A glutamate on one of the target's helices sits among three hydrogen-bonding side chains of the starting binder, with an asparagine one turn away and a leucine on its other side. The target is a DUF7674 domain-containing protein from Brevibacillus, possibly a single domain of it, and the binder is a 126-residue nanobody. All structures and binding effects described here are computed, and none has been measured.

Target sequence: MNYDNVTTRLLTVVPQIRPHYEKEMEWLEEELPHVLFGIMVVPFIIKNLEENKPLDVMFNFIEEMSLSSDERIQELVVVSIIESLIVEREIIHHAKSSMGKRTRELCDDIEREFGY

Starting nanobody: EVQLVESGGGLVQAGDSLRLSCTASGRTSSIFYTAWFRQAPGKEREFVSVISLYSGFTDYADSVRGRFSISADSAKNTVYLQMNSLKPEDTAVYYCAVLEWSGGSDIYDPEDYDHWGQGTQVTVSS

Residues are numbered sequentially along each chain, without an antibody numbering scheme. The glutamate is the target's Glu64, and its partners are the binder's Tyr33 in CDR1 and Ser52 and Ser55 in CDR2. The binder's CDR3 reaches from the same helix to the stretch around the target's Met99 and Lys101. Each step makes one substitution in the incumbent, the best design so far, and is judged against it.

Problem: Does G103S reduce the binder's affinity for the target?

Solution: Yes, it is predicted to. Gly103, in CDR3, only grazes the target's Ser97, Ser98, Met99 and Arg104. Serine adds a hydrogen bond to the backbone of Ser97 and rests against Ser98, so the contacts alone do not explain the decline. An exposed hydrogen bond may gain little over the bonds to water that it replaces. The starting design remains the incumbent.

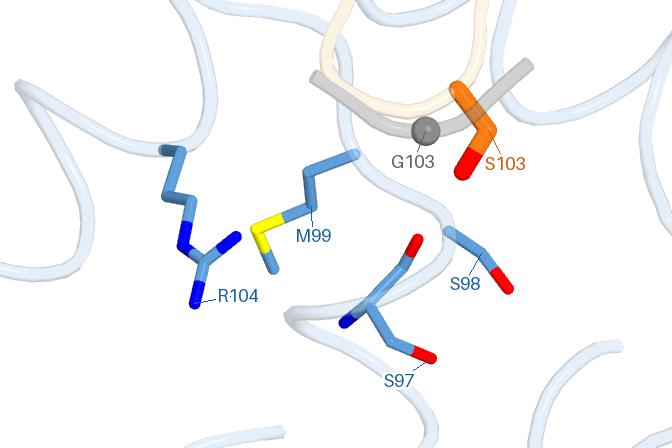
G103S beside the target's Ser97, Ser98, Met99 and Arg104, with the old side chain in gray, the new one in orange and target residues in blue. Throughout, dashed lines are the polar contacts of just the one model drawn; only those that persist from model to model count as bonds in the text.

Problem: Would the G103P variant outcompete the incumbent for the target?

Solution: Yes, the prediction is that it would. Proline replaces glycine's glancing contacts with packing against the target's Ser98. The binder gives up Tyr54's contact with Val57, Trp101's with Asp56, and Gly104's backbone hydrogen bond to Met99, yet comes out ahead. Proline restricts the backbone, so it may hold CDR3 in a shape that suits this surface. G103P is carried forward.

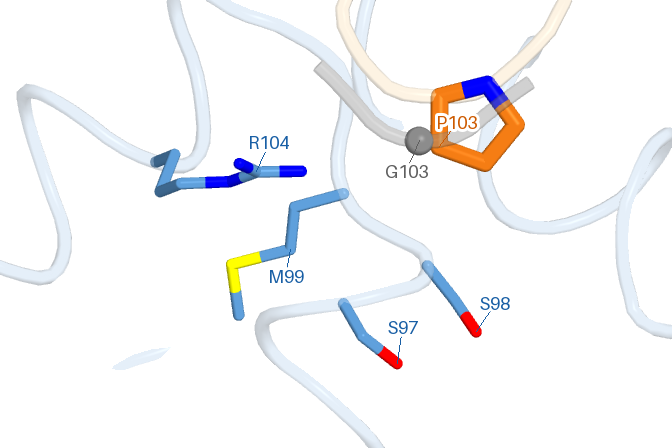
G103P with the target's Ser97, Ser98, Met99 and Arg104.

Problem: Would Y33F leave the binder binding the target any differently from the incumbent?

Solution: Yes, far more weakly in the prediction. Tyr33 in CDR1 hydrogen-bonds to the target's Asn60 and Glu64 and also lies against Glu64. Phenylalanine keeps the ring but lacks the hydroxyl, and the variant cannot be placed on the target with confidence. That such a small deletion costs so much suggests the hydroxyl's bonds help locate the whole binder. Tyr33 stays.

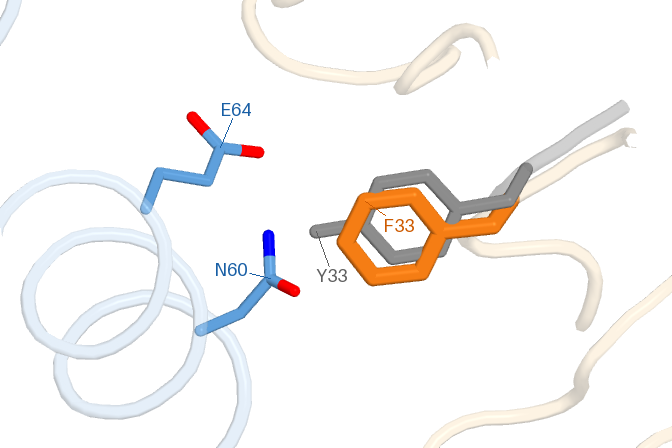
Y33F with the target's Asn60 and Glu64.

Problem: Would S52I be considered an affinity-maturing change?

Solution: No, it erodes predicted affinity. Ser52 in CDR2 hydrogen-bonds to the target's Glu64, whereas isoleucine merely brushes Asn60 and Glu64. The binder's Tyr33 also loses its hold on Glu64, and Phe32 leaves Asn60. New packing, by the binder's Ile31 on Val57 and Asn60 and its Tyr54 on Val13, does not compensate. A branched, nonpolar group probably disturbs the polar arrangement around the glutamate. Ser52 is retained.

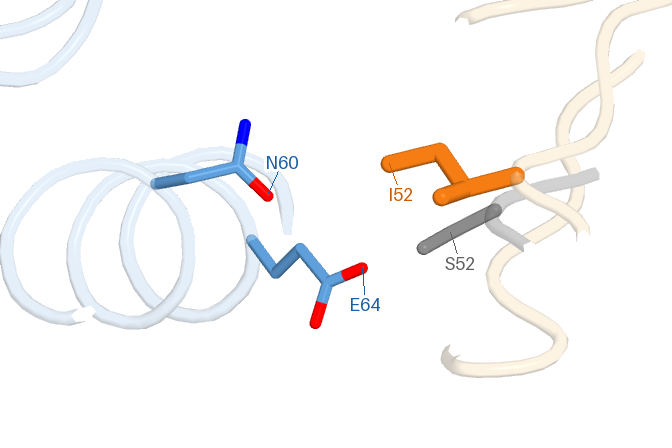
S52I with the target's Asn60 and Glu64.

Problem: Briefly, what does F57R do to binding?

Solution: It greatly impairs predicted binding. Phe57 in CDR2 lies against the target's Glu64 and Leu67, and with arginine there, no reliable binding arrangement emerges. A positive charge near a glutamate might look attractive, but a long, flexible, charged chain seems a poor replacement for a flat nonpolar ring. The incumbent keeps Phe57.

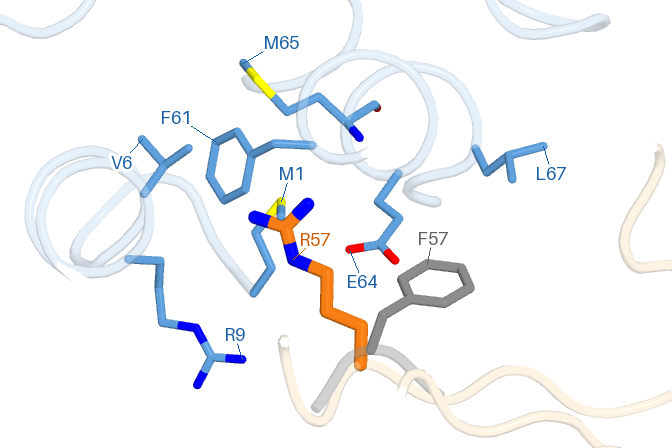
F57R laid onto the earlier design's pose, with target residues including Arg9, Phe61, Glu64 and Leu67.

Problem: Does W101N make this nanobody a weaker binder of the target?

Solution: Yes, it is modelled as weaker. Trp101 in CDR3 spans the target's Phe59, Asn60, Glu63 and Gly100, while asparagine makes no lasting contact. The binder's Tyr33 also loses its bond to Asn60. In partial exchange, the binder's Ser102 bonds to Asn60, Phe32 meets Asp56, and Gly104 regains its backbone bond to Met99. These scattered gains apparently cannot replace the broad indole ring, and Trp101 stays.

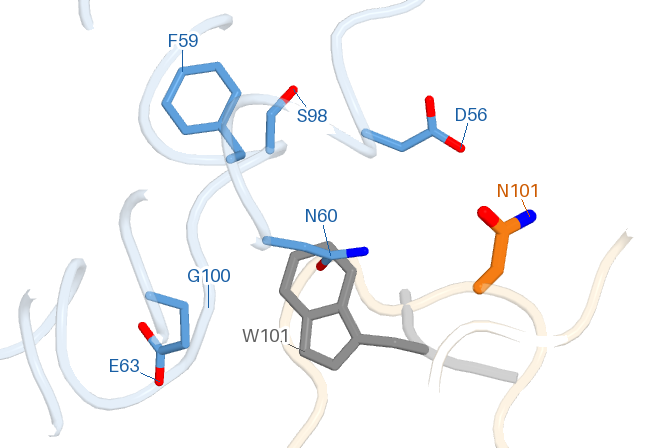
W101N with target residues including Phe59, Asn60, Glu63 and Gly100.

Problem: Does P103V reduce the binder's affinity for the target?

Solution: Yes, predicted affinity falls steeply. Pro103 sits against the target's Ser98, but the valine variant has no dependable pose. The two residues are similar in size and both nonpolar, so a small greasy group is evidently not enough. Proline's backbone geometry is the likelier asset, and valine's branching may be awkward in this loop. Pro103 remains.

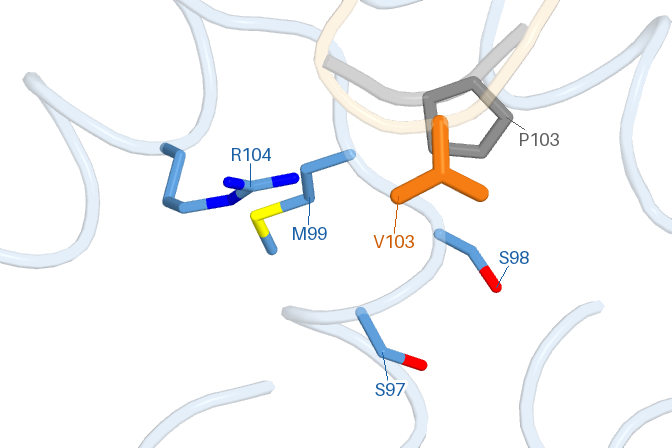
P103V with the target's Ser97, Ser98, Met99 and Arg104.

Problem: Would the W101L variant outcompete the incumbent for the target?

Solution: No, it is expected to lose by a wide margin. Leucine touches the target's Asp56 and Asn60 but gives up tryptophan's contacts with Phe59, Glu63 and Gly100. Together with W101N, this suggests that the position needs the reach and flat face of a large ring. The contacts do not show why leucine suffers more than asparagine. Trp101 is kept.

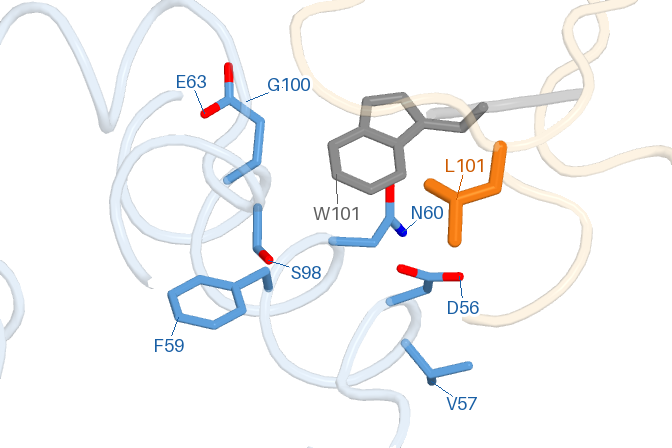
W101L with target residues including Asp56, Phe59, Asn60, Glu63 and Gly100.

Problem: Would Y33E leave the binder binding the target any differently from the incumbent?

Solution: Yes, it is computed to bind much more weakly. Tyrosine's bonds to the target's Asn60 and Glu64 give way to a complex that cannot be modelled with confidence. A charged glutamate cannot donate a hydrogen bond as the hydroxyl can, and it would probably be repelled by Glu64. The incumbent is unchanged.

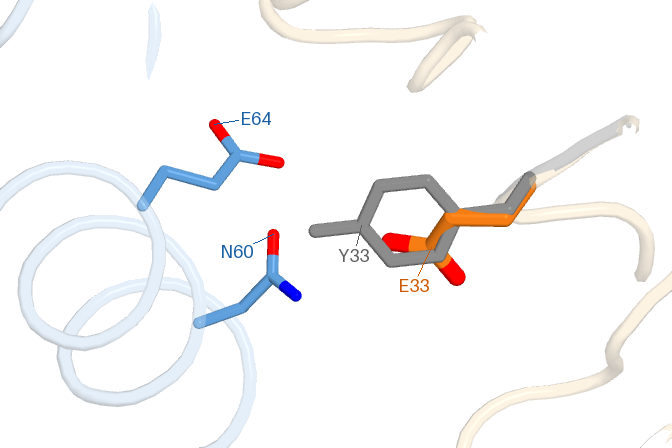
Y33E laid onto the earlier design's pose, with the target's Asn60 and Glu64.

Problem: Would Y54I be considered an affinity-maturing change?

Solution: Yes, it matures predicted affinity. Tyr54 in CDR2 only skims the target's Val13. Isoleucine lightly touches both Val13 and Val57, and the binder's Trp101 recovers its contact with Asp56. A compact aliphatic side chain may suit two valines better than a bulky phenol, although such faint contacts make the explanation tentative. Y54I joins G103P in the incumbent.

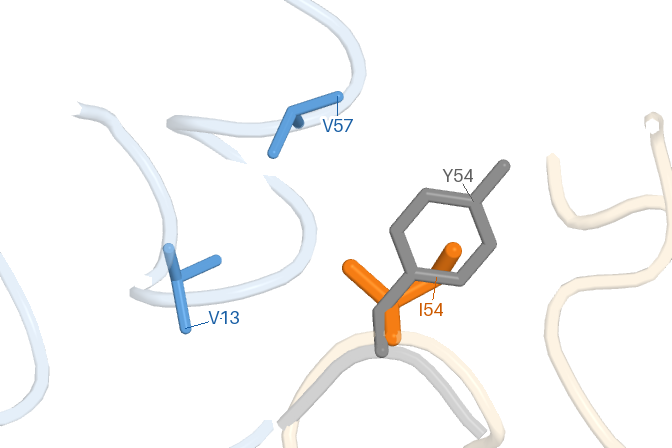
Y54I with the target's Val13 and Val57.

Problem: Briefly, what does I107V do to binding?

Solution: It impairs predicted binding. Ile107 in CDR3 packs against the target's Leu67, and valine, one carbon shorter, hardly reaches it. Nonpolar packing depends on close approach, so that missing carbon probably accounts for the loss. Ile107 stays.

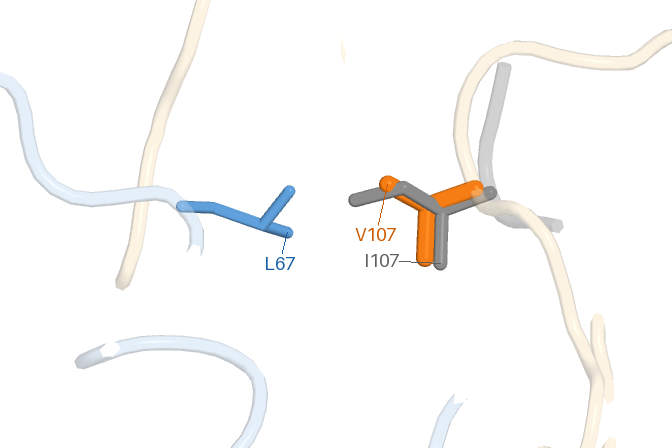
I107V with the target's Leu67.

Problem: Does F32T make this nanobody a weaker binder of the target?

Solution: No, it is modelled as a stronger one. Phe32 in CDR1 rests on the target's Asn60, which threonine only grazes. The binder also loses Ser52's hydrogen bond to Glu64 and Trp101's contact with Asp56, so the contacts do not account for the gain. A small polar residue may simply sit more comfortably at this partly polar edge. F32T is carried forward with G103P and Y54I.

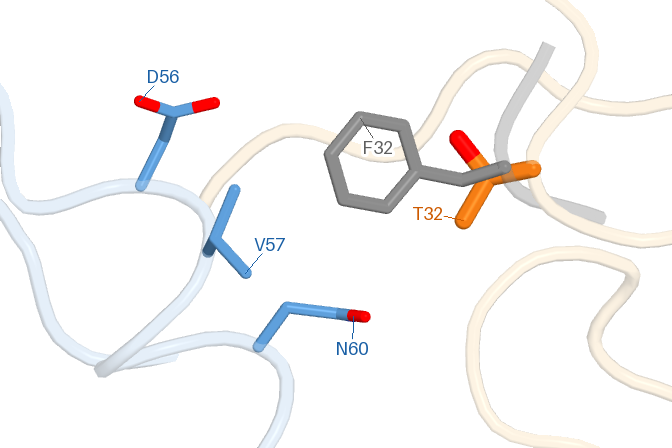
F32T with the target's Asp56, Val57 and Asn60.

Problem: Does Y33A reduce the binder's affinity for the target?

Solution: Yes, the predicted reduction is large. Alanine has neither the reach nor the hydroxyl to engage the target's Asn60 and Glu64, and it keeps no stable contact. The binder's Ser52 bonds to Glu64 again, Ile54 settles on Val13, and Ser55 meets Phe61. These CDR2 gains seem unable to replace a side chain that ties two helix residues together. Tyr33 is retained.

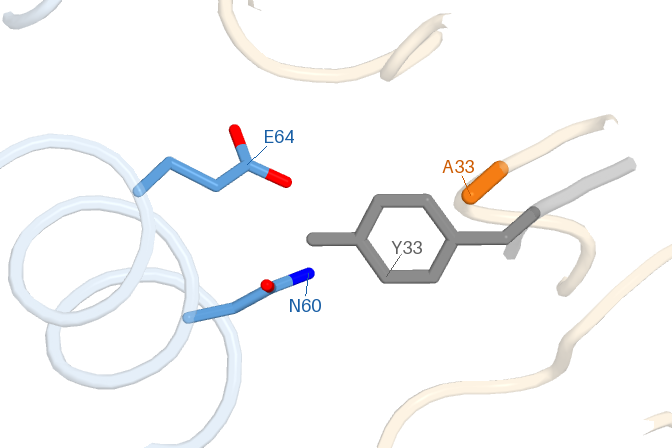
Y33A with the target's Asn60 and Glu64.

Problem: Would the F57K variant outcompete the incumbent for the target?

Solution: No, it is predicted to fall far behind. In this incumbent, Phe57 lies against the target's Glu64, and lysine leaves the binder's placement uncertain, as arginine did. Both results suggest that a long cationic chain is unsuitable here, despite the acidic neighbor. Phe57 remains.

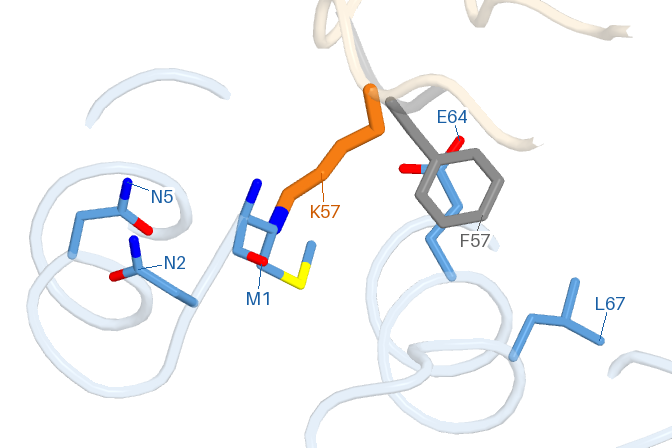
F57K laid onto the earlier design's pose, with target residues including Met1, Glu64 and Leu67.

Problem: Would P103G leave the binder binding the target any differently from the incumbent?

Solution: Yes, more weakly according to the prediction. Restoring glycine trades packing on the target's Ser98 for slight contacts with Asp56, Ser97, Ser98 and Met99. The binder's Trp101 gains Asp56 and Met99, and Gly104 recovers its backbone bond to Met99. Proline thus keeps its advantage alongside Thr32 and Ile54, which fits the idea that loop shape matters more than these extra contacts. Pro103 is kept.

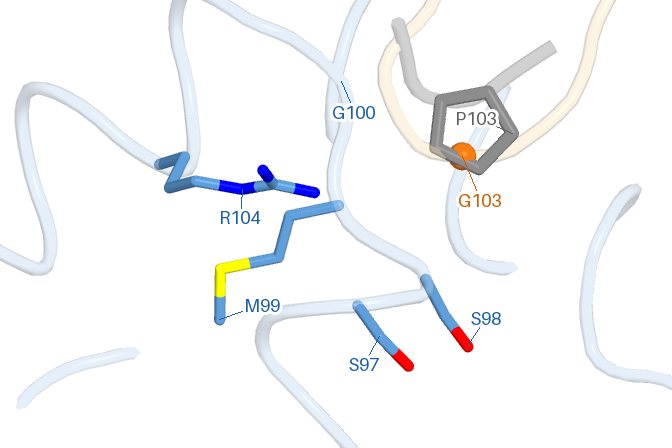
P103G with the target's Ser97, Ser98, Met99, Gly100 and Arg104.

Problem: Would Y108F be considered an affinity-maturing change?

Solution: No, predicted affinity stays about flat. Either ring at this CDR3 position packs against the target's Leu67, and the return of the binder's Ser52 bond to Glu64 brings no clear benefit. This tyrosine appears to work through its ring, with the hydroxyl dispensable, unlike Tyr33. The incumbent keeps Tyr108.

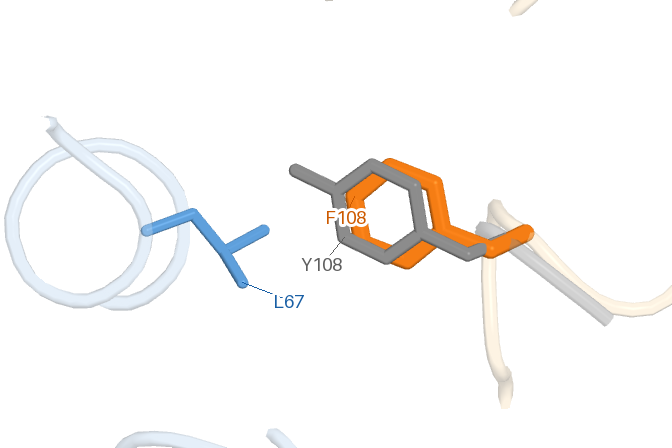
Y108F with the target's Leu67.

Problem: Briefly, what does Y33Q do to binding?

Solution: It impairs predicted binding. Glutamine preserves the hydrogen bonds to the target's Asn60 and Glu64 but loses the ring's packing against Glu64. The binder's Ser52 regains Glu64 and its Trp101 regains Asp56. The setback is milder than with phenylalanine, glutamate or alanine, suggesting that the two bonds matter most and the rigid ring adds further support. Tyr33 stays.

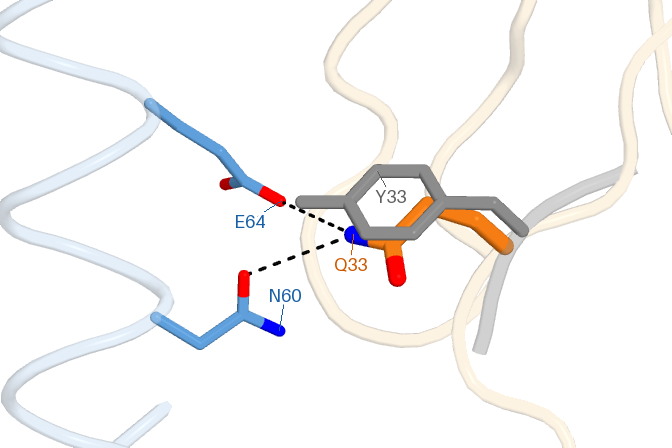
Y33Q with the target's Asn60 and Glu64.

Problem: Does F57S make this nanobody a weaker binder of the target?

Solution: Yes, it is expected to be weaker. Serine swaps the ring's packing on the target's Glu64 for a hydrogen bond, and the binder's Ser52 bonds there too, but Ile107 loses contact with Leu67. The ring may therefore support neighboring packing as well as its own. A small neutral residue is less damaging than arginine or lysine, but Phe57 is retained.

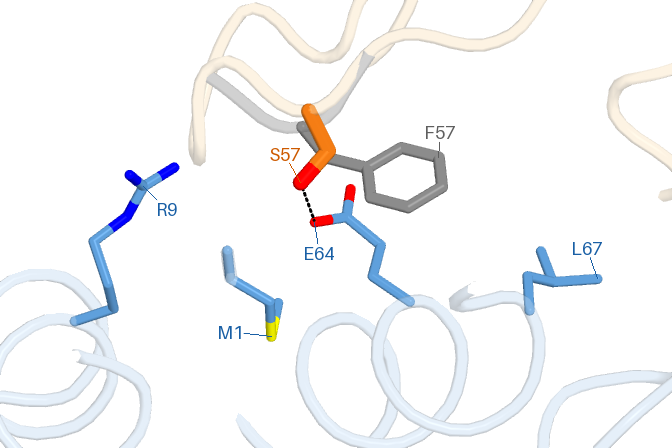
F57S with the target's Met1, Arg9, Glu64 and Leu67.

The best design overall carries F32T/Y54I/G103P. It is predicted to bind far better than the starting nanobody, and its interface is modelled with confidence.

Final nanobody: EVQLVESGGGLVQAGDSLRLSCTASGRTSSITYTAWFRQAPGKEREFVSVISLISGFTDYADSVRGRFSISADSAKNTVYLQMNSLKPEDTAVYYCAVLEWSPGSDIYDPEDYDHWGQGTQVTVSS

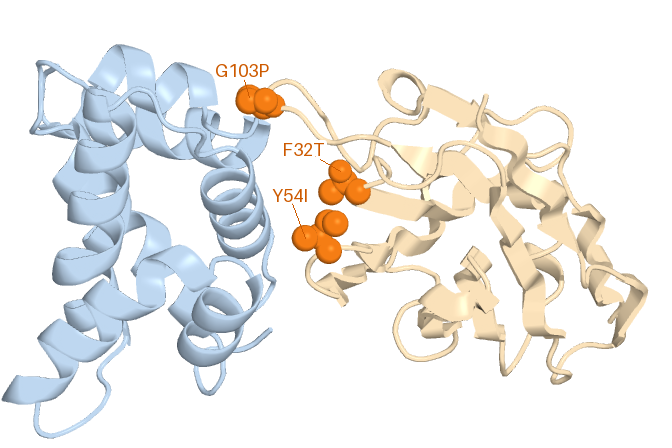
The whole final complex, with the target in pale blue, the binder in pale orange and the side chains that differ from the start as orange spheres.

The predictions favor a binder centered on the target's Asn60 and Glu64, with Tyr33 hydrogen-bonding to both. Around it, they favor an aromatic ring at binder position 57 against Glu64, and tryptophan at 101 across the target's Phe59, Asn60, Glu63 and Gly100. The target's Leu67 is best served by the full length of isoleucine at 107 and a ring at 108, either tyrosine or phenylalanine. Proline is preferred at 103 beside the target's Ser98, and serine over isoleucine at 52. At the edges, threonine at 32 and isoleucine at 54 do better than the original aromatics.

The final model also has the binder's Ser55 bonding to the target's Arg9 and Glu64, and its Asp106 forming a salt bridge with Lys101, though no step tests either position.

The predictions disfavor removing the hydrogen-bond donor at binder position 33 or placing an acid there, putting a long positive side chain at 57, shrinking 101 or 107, and using valine or serine at 103. They also caution against choosing a substitution just because it adds a hydrogen bond, since several variants gain one and are still predicted to bind more weakly.